Designing a minibinder against a snail lipoxygenase homology domain protein

The binder covered a surface with two parts: a helix rich in leucine and phenylalanine, and a neighbouring patch of strands and loops mixing aromatic, polar and charged side chains. That surface belonged to lipoxygenase homology domain-containing protein 1-like, from Physella acuta. All structures and binding effects described here were computed, not measured.

Target sequence: MSITSFFGLLCALLLFQSGFAELMDYKIRVRTGTVKSAGTDASIFIIMHGNRGSTDRIPLRDPDGRRFERGSLDYFTGTTEFIGQLKSITIGHNNGGWQAGWFLEDVRIGLYQHNTFHQFAYYEYQINWNNWIAGDELDGTIVKTIPARYYVE

Starting binder, an 88-residue helical miniprotein: SAMAQMQIANQQLAAKLMLGFLEKHKDDLDPKFVKEQTDRLKELAAKLDEVEANGGDPEKIDQVRKDLVVVMNRLEIRAEEAQERKAQ

Here is the predicted structure of the unmutated complex.
């Protein structure tokens, strides 16, 4: 049995009871850099790509207008379909506002069993970028796909 | 109940499979890691035996499941790292 098939079997034994839609909870921490003009007023989204699926586009909402400012550390939580082990993220923005770029330092993502109030992580991940989110364009949006690594304290 | 019995059986099987995985791949893994996860899995398997003998308390079954998932996650990461080292 391959390693992939072995851990697939363990997932079936421990995580899936009877349905396709095993759910998981997430906590996303986004760090905007401290360089001049690092922040953005653009609409930010993320897609999480795992070894067992990808999420839909997840908007990282800013209802108060206080997020994604120079030097900020922003937290987002929610629930999504099970994607297994995180491999990469796509993060991007609609190139809105008066400034064209956003300086992303890093993203930290925790994936948790559904309804455990983030007490029992499946995985924790670090995504390092430390650069501008610029360049690649998709339907008038600027996006980057960045590899994730398992976070070890 | 039938649900509790099936959940316990699935968890017992998962623990046995992970113990077998550790034994099969012990030469590719950090010996301290292998010992720690082996000891933890034996502890969890013993806890499952106790839960089964005491009538299958659903809260205790779910707690052991969560603890087994933590071990599974640790194994998966270490297995991928070991595979990458062998592929270089």
């Amino acid at each position: 049995m391959s390693i992939t098939s072995f851990f697939g079997l363990l997932c079936a034994l421990l995580l899936f009871q009877s349905g396709f839609a095993e759910l998981m909870d997430y906590k996303i921490r986004v760090r905007t850099g401290t360089v001049k003009s690092a922040g953005t007023d653009a609409s930010i989204f993320i897609i999480m790509h795992g070894n067992r699926g990808s999420t839909d586009r997840i908007p990282l909402r800013d209802p108060d207008g206080r997020r994604f400012e120079r030097g900020s550390l922003d937290y987002f939580t929610g629930t999504t379909e099970f994607i297994g082990q995180l491999k990469s993220i796509t993060i991007g923005h609609n190139n809105g506002g008066w400034q064209a770029g956003w300086f992303l330092e890093d993203v930290r993502i925790g994936l948790y069993q559904h309804n455990t109030f983030h007490q029992f992580a499946y995985y924790e991940y670090q995504i390092n970028w430390n650069n501008w989110i610029a360049g690649d364009e998709l339907d008038g949006t600027i996006v980057k796909t960045i590899p994730a690594r398992y976070y070890v304290e | 109940s039938a649900m509790a019995q099936m959940q316990i059986a699935n968890q017992q099987l998962a623990a046995k499979l992970m113990l077998g995985f550790l034994e099969k791949h012990k030469d590719d893994l950090d010996p301290k890691f292998v010992k720690e996860q082996t000891d933890r899995l034996k502890e969890l398997a013993a806890k499952l035996d106790e839960v089964e003998a005491n009538g299958g308390d659903p809260e205790k079954i779910d707690q052991v499941r969560k603890d087994l998932v933590v071990v599974m996650n640790r194994l998966e990461i270490r297995a991928e790292e070991a595979q990458e080292r062998k592929a270089q």

At the start, the binder's first helix lay against the target's helix, while its third reached across both parts of the surface. Each design was compared with the baseline, the best binder up to that point.

Swapping in E81Q, on the third helix, was predicted to leave binding about as strong. E81 had no steady contact, and the glutamine only grazed target Y150, so removing the charge seemed to matter little. The starting binder remained the baseline.

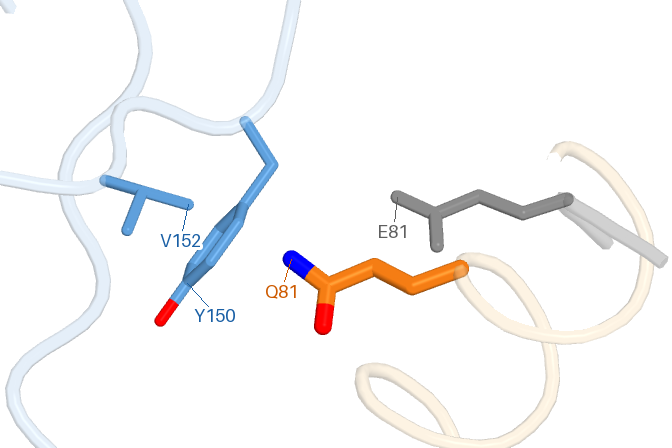
E81Q near target Y150 and V152, with the old side chain gray, the new one orange and target residues blue. The close-ups each come from a single predicted structure, whose polar contacts are dashed; a bond that most other predictions lack is treated as absent in the text.

The R40I mutant, altered in the second helix, was expected to bind far more avidly than the baseline. The arginine had no steady partner, and the isoleucine just brushed target H118 and Q119, but the whole binder shifted. Binder D67 gained packing on target F117, M72 on L14 and N73 on F82, while K66 left target Q113 and A79 left I3. Trading a long, charged side chain for a compact hydrophobic one may have let the binder settle against the F117 loop. This became the baseline.

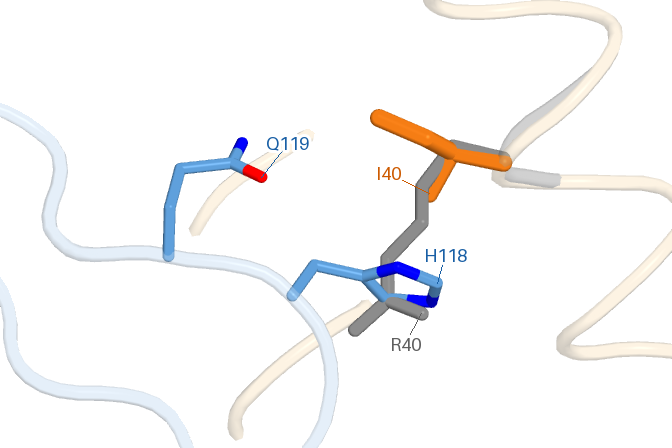
R40I beside target H118 and Q119, with the old binder laid onto the new pose.

Together, M72W and L75Y in the third helix hurt predicted binding badly. M72 had nestled among target F7, L10, C11 and L14, with L75 also against F7, and the mutant could not be placed reliably on the target. Two bulky rings probably overfilled this space, though either might have been responsible. Both were dropped.

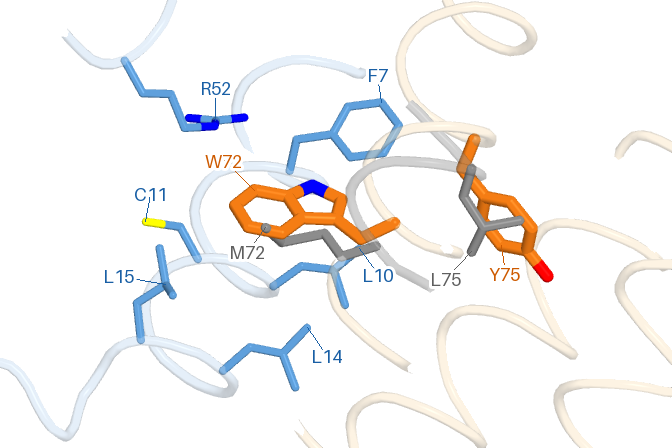
M72W and L75Y with target F7, L10, C11, L14, L15 and R52.

In silico, V69E sharply lowered affinity. This third-helix valine had packed against target L14, L15 and F82. The glutamate formed a salt bridge with target R52 instead, and binder R65 lost its hydrogen bond to the target L14 backbone. An ion pair was apparently poor compensation for putting a charge in a hydrophobic site, and the valine stayed.

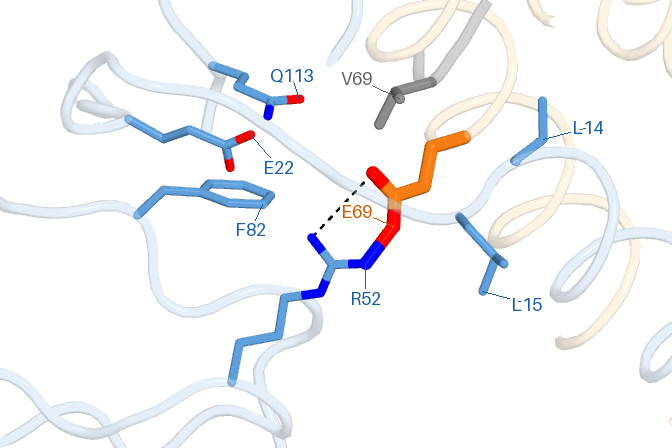
V69E among target L14, L15, E22, R52, F82 and Q113.

R78I, further along that helix, yielded a much looser binder in the model. The arginine's salt bridge with target E153 vanished, and the isoleucine found no lasting partner. Binder N73 also lost its packing on target F82, G84 and Q113, suggesting that the bridge helped hold the helix in position. R78 was retained.

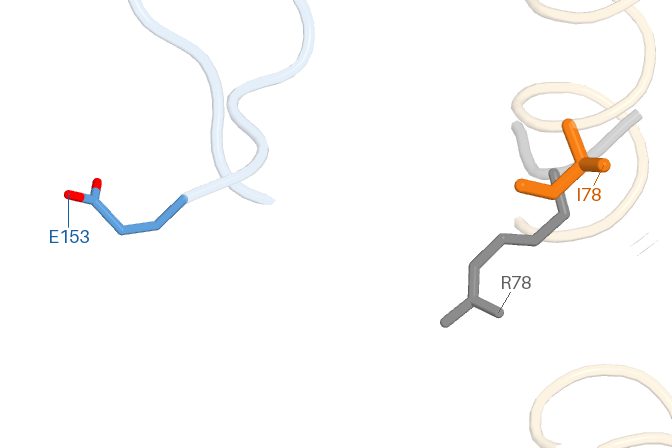
R78I near target E153.

Swapping in K42N and E81Q together was predicted to make a stronger binder. Position 42, on the second helix, had no steady contact before or after, and position 81 packed on target Y150 either way. Elsewhere, binder R74 gained a hydrogen bond to target Q119. E81Q alone had been neutral, but that was before the pose shifted, so neither substitution could take sole credit. Both joined R40I in the new baseline.

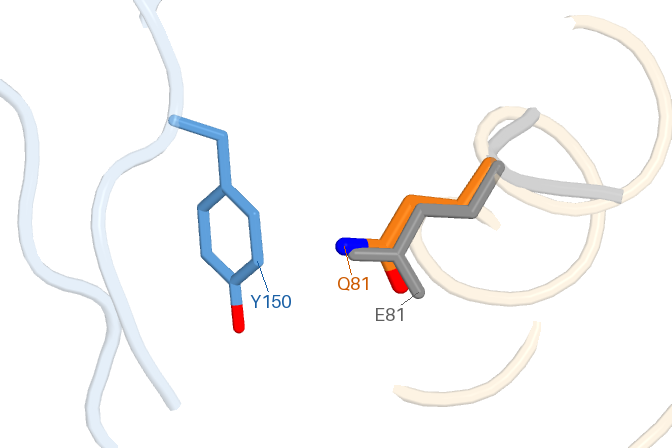
E81Q beside target Y150.

The I8L and Q83E double mutant was expected to bind much as the baseline did. Position 8, in the first helix, stayed clear of the target, while glutamate at 83, late in the third, packed on target I3 as glutamine had. Similar shapes plausibly did similar jobs, and neither was adopted.

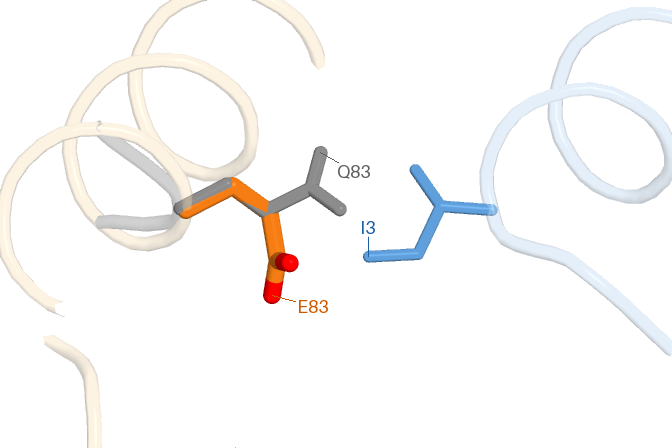
Q83E beside target I3.

Pairing I8L with L41T, in the second helix, hurt modelled binding. Neither position had a steady target contact in either form, yet binder I77 lost its packing on target Y123. Since I8L had been tolerated in another pairing, the polar threonine may have disturbed the binder's own packing, but this was not tested alone. The pair was set aside.

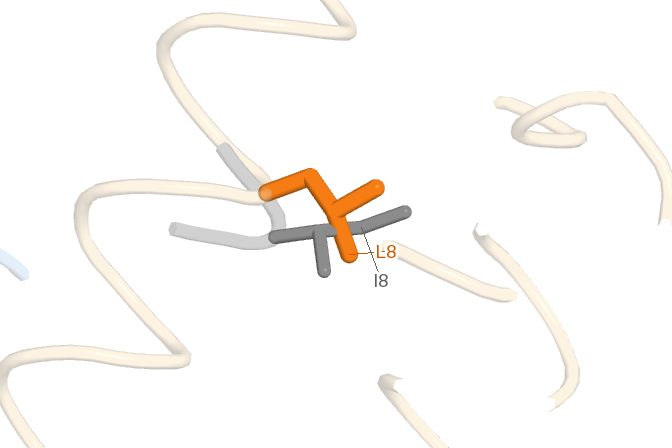
I8L, with no target residue close enough to be drawn.

In silico, N10L with Q81Y lowered affinity steeply. On the first helix, position 10 moved from target L13 to Q17, while the tyrosine at 81 still packed on target Y150. Binder D67 and N73 lost their hydrogen bonds to the backbone of target T116 and G84, respectively. The more hydrophobic pair seemed to pull the binder away from these polar anchors, with neither substitution singled out. The baseline stood.

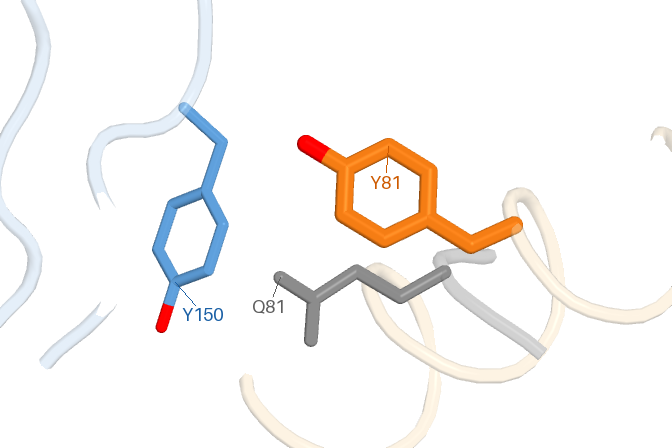
Q81Y against target Y150.

E36R, applied to the second helix, yielded a far weaker predicted binder. The glutamate had only skimmed target Q119, and the arginine had no steady contact. Binder D67 traded its backbone partner from target T116 to H118, R74 lost its hydrogen bond to target Y123, and Q81 left target Y150. The charge reversal may have nudged the pose, although position 36's own contacts did not explain so large a loss. E36 stayed.

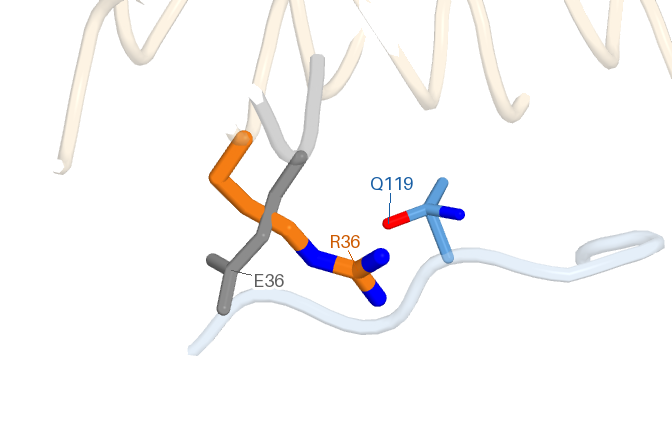
E36R near target Q119.

Swapping in N54G and D62E was predicted to give an equally good binder. Position 54, at the end of the second helix, remained away from the target. The longer glutamate at 62, on the third, reached target F20, but this added contact brought no evident benefit to the pair, and the baseline was unchanged.

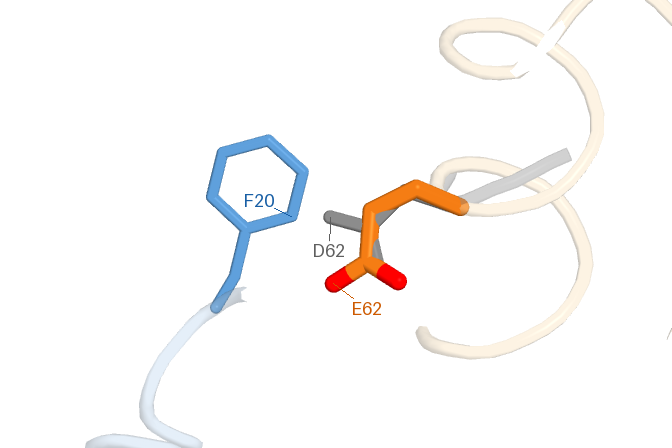
D62E beside target F20.

The A14L mutant was expected to bind much less avidly. This first-helix alanine had sat against target L13 and L14, and the leucine also reached target L10. However, binder N10 and L13 both came off target L13, and binder L17 came off target L9. The larger side chain probably wedged the helices apart, and the alanine was kept.

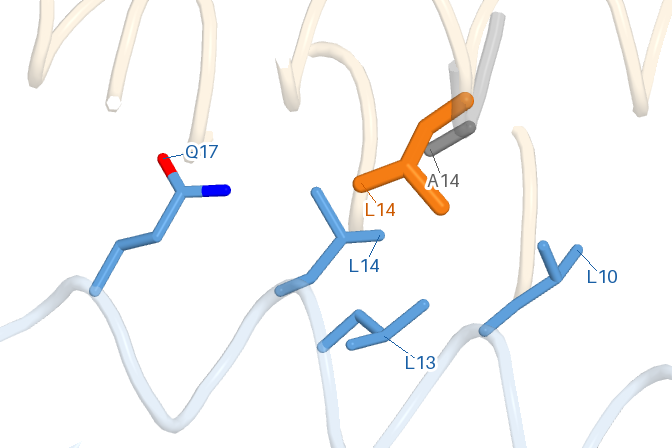
A14L facing target L10, L13, L14 and Q17.

The Q12K and N73T combination hurt computed binding. Position 12, on the first helix, made no steady contact either way. N73, on the third, had hydrogen-bonded to target Q85, Q113 and the G84 backbone, and packed on F82 and Y123. Threonine held on to only Q113 and Y123. Losing the amide's reach and bonding pattern was the likelier cause, although Q12K came with it. Neither went forward.

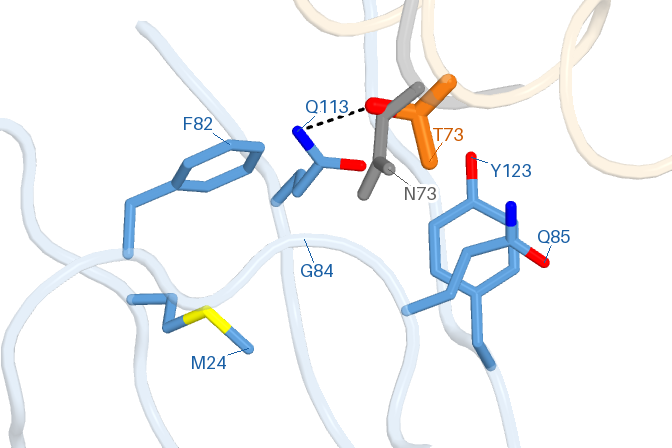
N73T among target M24, F82, G84, Q85, Q113 and Y123.

In silico, R74Y with L75I greatly reduced affinity. Isoleucine still packed on target F7. The tyrosine packed on target A121 and Y123 and bonded to the Y122 backbone, but the arginine's hydrogen bonds to Q119 and, through its own backbone, Y123 were gone. Binder D67 also lost its bond to the target T116 backbone. New aromatic packing apparently could not replace these links, though the branched isoleucine may also have strained the helix. Both were discarded.

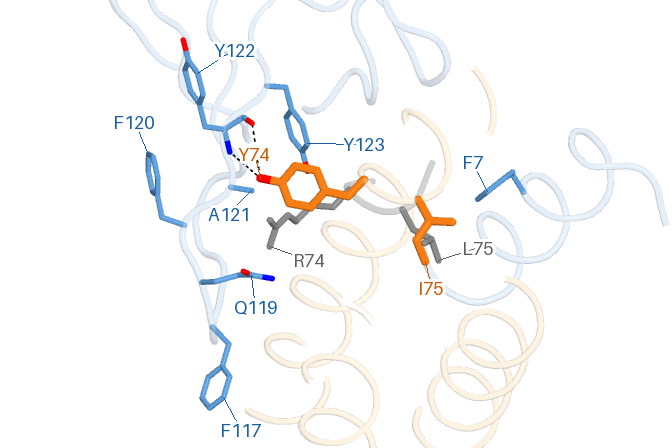
R74Y and L75I with target F7, F117, Q119, F120, A121, Y122 and Y123.

E76A, in the third helix, yielded a far looser binder by prediction. The glutamate had packed on target F7, hydrogen-bonded to N51 and formed a salt bridge with R52, linking the hydrophobic helix to a polar loop. Alanine lacked the reach and charge for this, and no dependable binding pose emerged. E76 stayed.

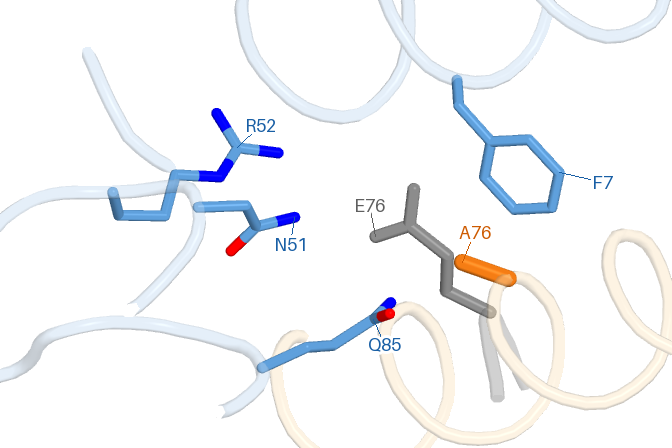
E76A near target F7, N51, R52 and Q85.

The best design overall carried R40I, K42N and E81Q. It was predicted to bind far better than the start, with a confidently modelled interface.

Final binder: SAMAQMQIANQQLAAKLMLGFLEKHKDDLDPKFVKEQTDILNELAAKLDEVEANGGDPEKIDQVRKDLVVVMNRLEIRAEQAQERKAQ

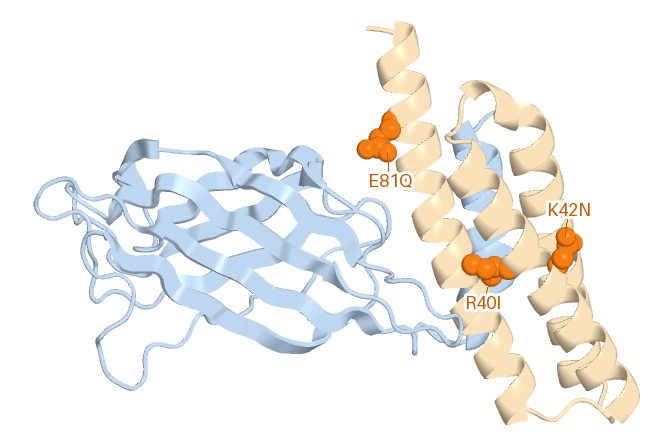
The final complex, with the target pale blue, the binder pale orange and side chains that differ from the start as orange spheres.

Against the target's helix, the predictions favored closely fitted hydrophobic side chains: a small alanine at binder position 14, valine at 69, and methionine and leucine at 72 and 75, with L17, M18 and F21 lining the same surface. They also favored isoleucine over arginine at 40, which rested on target F117 in the final model.

Across the loops and strands, they favored specific polar partners: binder D67 with target T116, N73 with G84, Q85 and Q113, R74 with Q119, E76 with N51 and R52, and R78 with E153. The models argued against extra bulk at 14 or at 72 and 75 together, a negative charge at 69, charge reversal at 36, and trading the polar anchors for hydrophobic side chains.